Antibody recognition of a strand-and-loop surface on a cupin domain

A surface that mixes charged, polar and hydrophobic groups poses a problem of placement. A binder has to cover the nonpolar patches while offering partners to the polar groups that it takes out of water. The site on this cupin type-2 domain-containing protein, from the Terrabacteria group, was such a surface, and the binder was an antibody Fv. The structures and binding outcomes described here were all computed, with no measured affinities behind them.

Target sequence: MRRRQEGSIMAQQTPVTQAGVFTNLASELPVVPKSTTSRVVLDNDLIRVVEFTFDAGELLTEHASPRAVVVQLLEGTMSFTVDGAESTLHVGDVVYLAPGTPHALVATTACRMSLVMVEAGAHLAGEN

Starting Fv: VH: QVQLQESGPGLVKPSQTLSLTCSFSGFSISSKSLGAGWIRQPSGKGLEWLAYINSNDKKYYNPSLKSRLTISKDTSKNQVSLKITSVTAADTAVYFCAREYIARSDYWGQGTLVTVSS VL: DIQMTQSTSSLSASVGDRVTITCRASQRVEDFLAWYQQKPGKAVKLLIYYADQLASGVPSRFSGSGSGTDYTLTISSLQQEDFATYFCQQSLSIPLTFGQGTKLEIK

Antibody residues are marked HC for the heavy chain and LC for the light chain, and unmarked residues belong to the target. Numbering runs sequentially along each chain and follows no antibody scheme.

In the starting model, the heavy chain lay along the target segment from L59 to A64. HC Y60 rested on L59 and T61, HC I102 met H63 and A64, and HC A103 formed a backbone-to-backbone hydrogen bond with E62. LC Q27 hydrogen-bonded to the backbone of T36, LC E30 bonded to S38, and LC D31 formed a salt bridge with R48. Further packing came from LC F32 on H63, LC Y50 on P66, LC L92 on F52 and L60, and LC I94 on L59.

When HC I102→L was made in CDR-H3, the antibody was predicted to bind far better than the starting design. Isoleucine had touched H63 and A64, whereas leucine lay against E62, H63 and P102. The pose shifted, bringing HC S33 into a hydrogen bond with E62 and LC Y50 against S65. Since the two side chains are isomers, shape was the likely cause: leucine branches one carbon farther from the backbone, which may have suited these target loops. This design became the current lead.

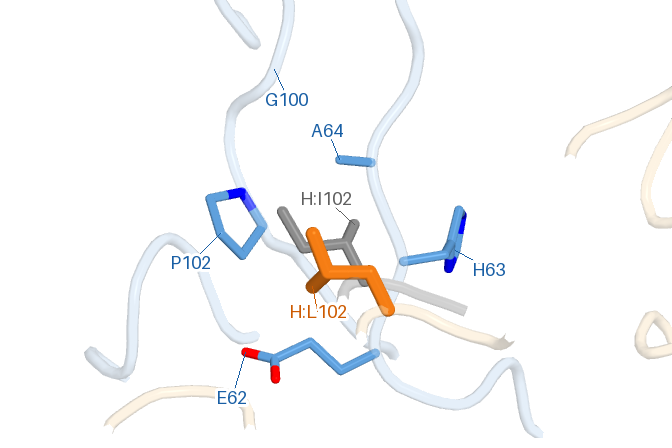
HC I102→L beside E62, H63, A64 and P102, with the old side chain in gray, the new one in orange and target residues in blue. Here and below, any dashes link polar atoms that lie close in one sampled model; the text follows the consensus of the predictions, so the two can differ.

In the presence of HC S33→T, in CDR-H1, predicted binding appeared diminished. Serine had hydrogen-bonded to E62, but threonine kept no stable contact, perhaps because its extra methyl group turned the hydroxyl away. The antibody shifted, gaining hydrogen bonds from the backbones of LC S91 and LC L92 to T61 and packing between LC I94 and L59. Meanwhile HC Y60 left T61, and LC Y50 left S65 and P66. The mutation was dropped.

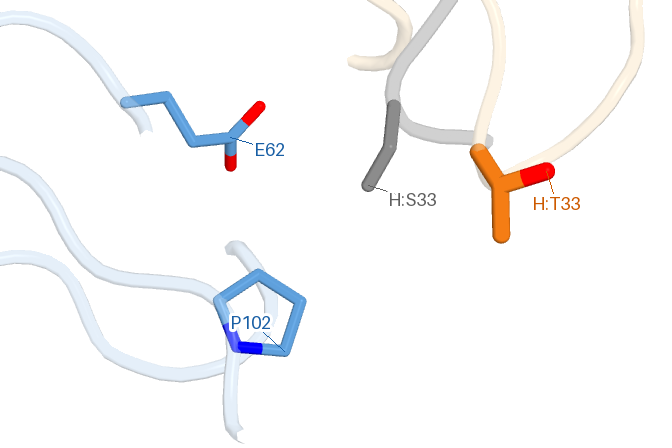
HC S33→T with target residues E62 and P102.

Taken alone, the HC L102→N variant was expected to bind far less tightly than the current lead. Leucine had covered E62, H63 and P102, but with asparagine the complex could not be modelled reliably, so no new contacts could be read. Asparagine is close to leucine in size, which suggested that this position needed nonpolar character as well as shape. Leucine stayed.

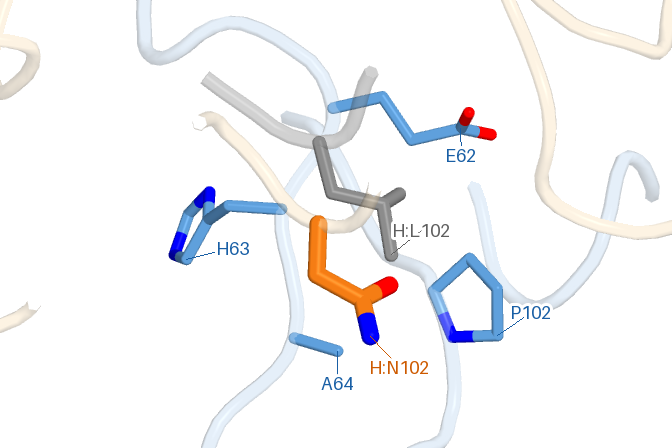
HC L102→N with target residues E62, H63, A64 and P102.

The prediction for HC S33→H was affinity-enhancing. Where serine had reached only E62, histidine hydrogen-bonded to both E62 and D83 and packed against these residues and P102. An imidazole carries two nitrogens on a flat ring, and it plausibly spanned the acidic side chains while offering a surface to the proline. The current lead now carried HC H33 along with HC L102.

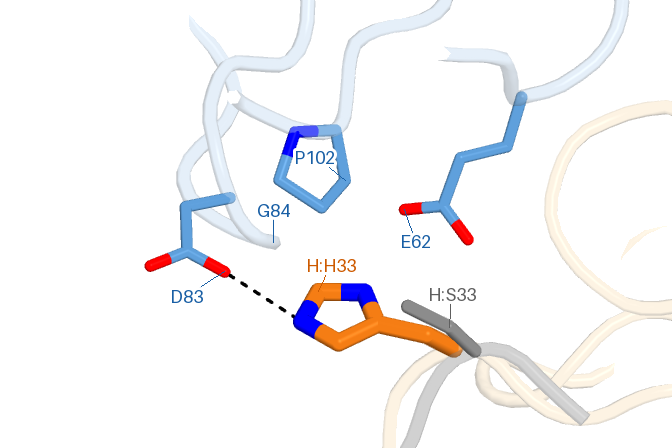
HC S33→H with target residues E62, D83, G84 and P102.

With LC Y50→Q made in CDR-L2, the antibody was predicted to bind about equally well. Tyrosine had rested on S65 and P66, and glutamine replaced that packing with a hydrogen bond to the backbone of A64. The two interactions may have been of similar worth. The current lead kept its tyrosine.

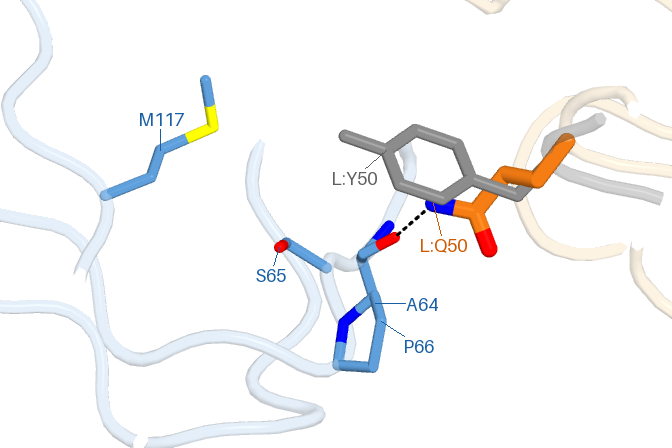
LC Y50→Q with target residues A64, S65, P66 and M117.

With LC S93→D present in CDR-L3, modelled binding appeared weaker. Serine had only grazed E58, and aspartate placed a negative charge close to that carboxylate. Repulsion was the likely penalty, a reminder that a position contributing little can still do harm. The mutation was set aside.

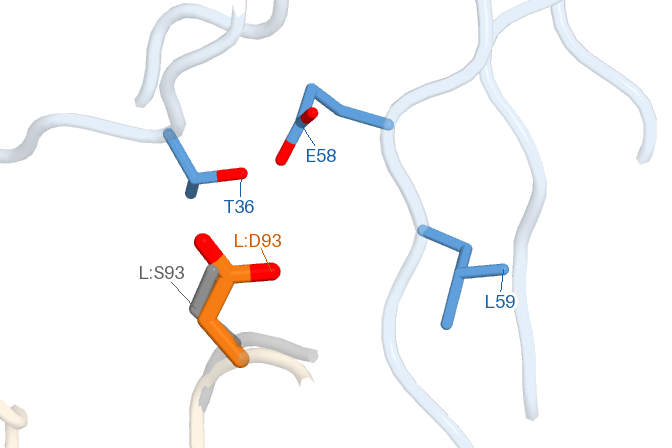
LC S93→D with target residues T36, E58 and L59.

On its own, LC L96→W, also in CDR-L3, gave a design expected to bind more tightly than the current lead. Leucine had made no lasting contact with the target, whereas tryptophan packed against T61. The larger indole probably filled space that leucine could not reach, beside a segment already held by the heavy chain. LC W96 joined HC H33 and HC L102 in the current lead.

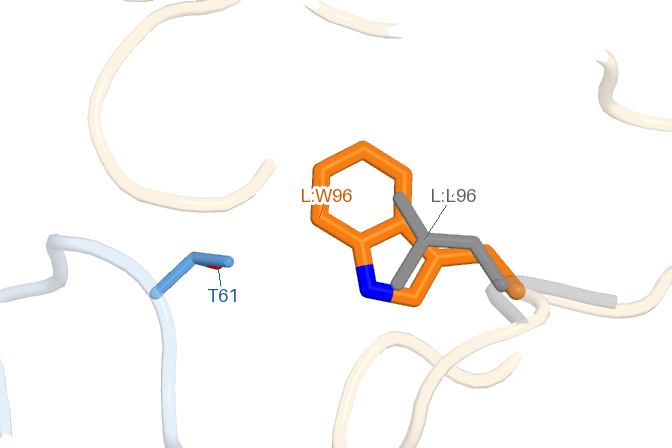
LC L96→W with target residue T61.

HC K32→D, in CDR-H1, was computed to be roughly affinity-neutral. Lysine had formed a salt bridge with D83, and aspartate made no persistent contact. The contacts alone did not explain why this loss was tolerated, although ion pairs exposed to water often yield little net energy. Lysine was retained.

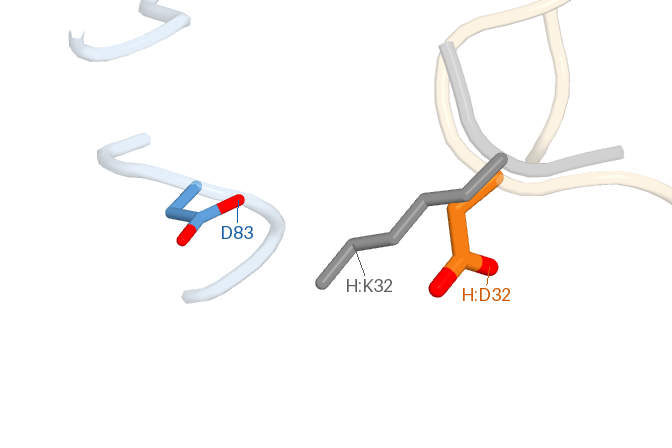
HC K32→D with target residue D83.

When LC E30→S was made in CDR-L1, the antibody was predicted to bind worse. Serine preserved the hydrogen bond to S38 and the contact with F52, but it lacked glutamate's packing against S38. The shorter side chain may have covered the strands less well, and the loss of charge could also have mattered. The current lead was unchanged.

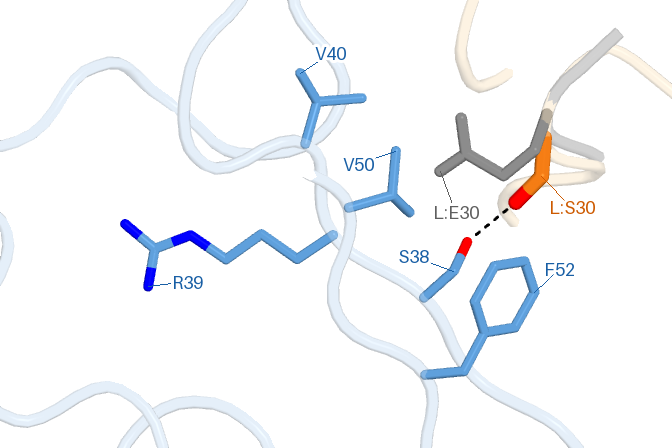
LC E30→S with target residues S38, R39, V40, V50 and F52.

In the presence of LC Y50→Q, now on the background containing LC W96, predicted binding appeared essentially unaffected. In this lead the tyrosine only brushed A64, and glutamine again hydrogen-bonded to that residue's backbone. Such a bond replaces bonds to water, which may be why it brought no clear gain. The mutation was not carried forward.

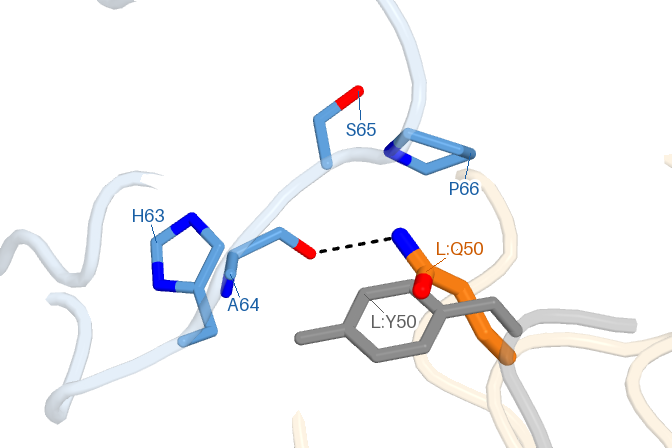
LC Y50→Q with target residues H63, A64, S65 and P66.

Taken alone, the LC Y50→H variant was expected to bind about as tightly as the current lead. Histidine settled against P66 in place of tyrosine's glancing contact with A64. Tyrosine, glutamine and histidine had thus met this loop in different ways with similar results, suggesting that little depended on the choice among them. Tyrosine remained.

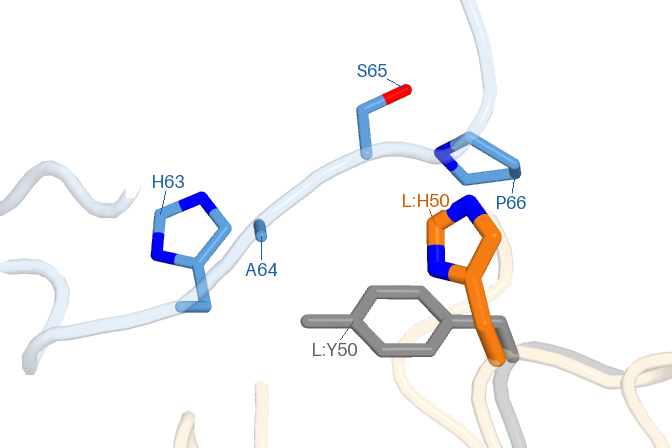
LC Y50→H with target residues H63, A64, S65 and P66.

The prediction for HC H33→N was affinity-reducing. Asparagine still touched P102, but it lost histidine's hydrogen bonds to E62 and D83 and its packing on E62. Asparagine, like threonine, can donate hydrogen bonds, so reach and orientation probably counted for more here than polarity alone. Histidine was kept.

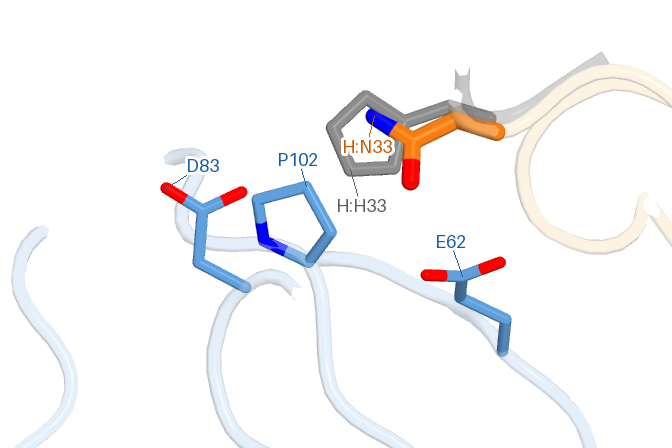
HC H33→N with target residues E62, D83 and P102.

Once HC A103→K was made in CDR-H3, the antibody was predicted to bind far worse. Alanine had bonded to E62 backbone to backbone, and the lysine design yielded no trustworthy pose. A main-chain hydrogen bond requires close approach, and there may have been no room for a long, charged side chain, even with an acidic residue nearby. Alanine stayed in the current lead.

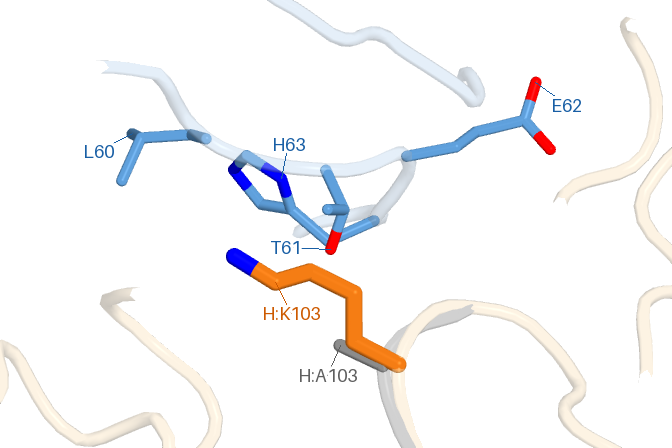
HC A103→K laid onto the earlier design's pose, with target residues L60, T61, E62 and H63.

With LC E30→W present, modelled binding appeared diminished. Tryptophan kept glutamate's hydrogen bond to S38 and its packing on S38 and F52, and it also reached V40 and V50. The pose moved, however. HC K58 gained a salt bridge with E86, HC K32 packed against D83 and the backbone of LC S91 bonded to T61, while HC Y52 and HC Y60 came away from T61 and LC D31 lost its salt bridge with R48. The broader local contact seemed to come at the expense of the fit elsewhere. As with serine, the missing charge could have contributed. Glutamate was retained.

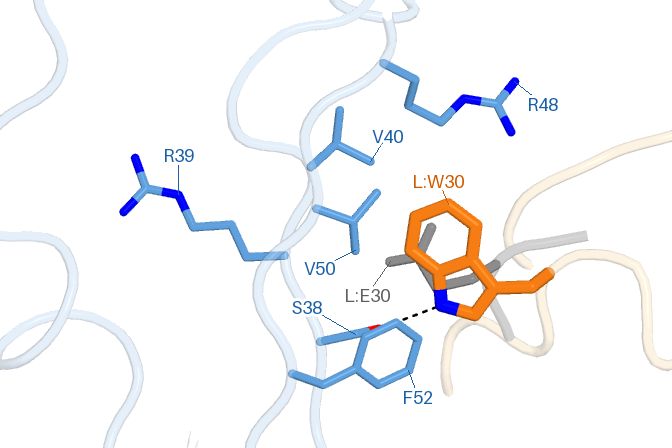
LC E30→W with target residues S38, V40, R48, V50 and F52.

By itself, LC Q53→E, in CDR-L2, gave a design expected to bind about as tightly as the current lead. Both glutamine and glutamate merely skimmed P66, so the added charge presumably stayed in water at the rim of the interface. The mutation was not adopted.

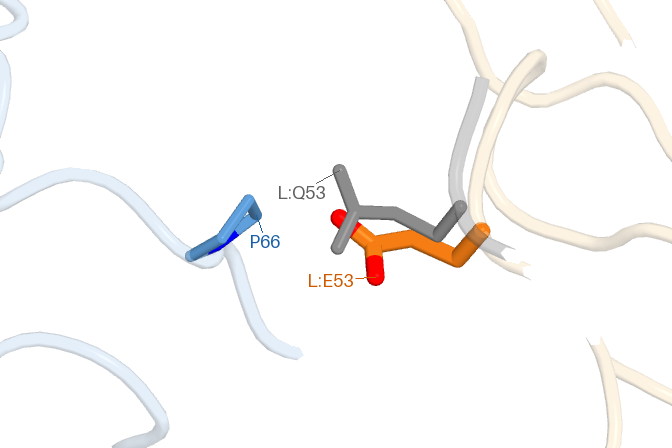
LC Q53→E with target residue P66.

The best design overall carried HC S33→H + HC I102→L + LC L96→W. It was predicted to bind far better than the starting Fv, and its interface was modelled with confidence.

Final Fv: VH: QVQLQESGPGLVKPSQTLSLTCSFSGFSISSKHLGAGWIRQPSGKGLEWLAYINSNDKKYYNPSLKSRLTISKDTSKNQVSLKITSVTAADTAVYFCAREYLARSDYWGQGTLVTVSS VL: DIQMTQSTSSLSASVGDRVTITCRASQRVEDFLAWYQQKPGKAVKLLIYYADQLASGVPSRFSGSGSGTDYTLTISSLQQEDFATYFCQQSLSIPWTFGQGTKLEIK

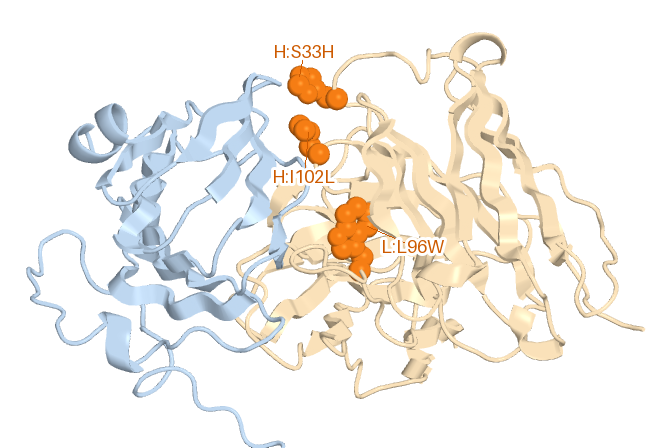
The whole final complex, with the target in pale blue, the antibody in pale orange and the side chains that differ from the start as orange spheres.

Taken together, the predictions favored a binder closely fitted to the target segment from T61 to H63 and to the neighboring D83 and P102. That meant nonpolar leucine at HC 102, small alanine at HC 103 where the backbones paired, and histidine at HC 33 to bond with both E62 and D83. A large aromatic side chain was preferred at LC 96, where tryptophan joined HC Y52 and HC Y60 around T61. On the strands, glutamate at LC 30 suited S38 and F52, alongside the salt bridge from LC D31 to R48. HC 32, LC 50 and LC 53 tolerated the substitutions tried.

The predictions disfavored a polar amide at HC 102, a long charged residue at HC 103, threonine or asparagine at HC 33, an acid at LC 93 next to E58, and a much smaller or bulkier neutral residue at LC 30. Added contacts were favored mainly where they reinforced the central loops and left the surrounding interactions in place.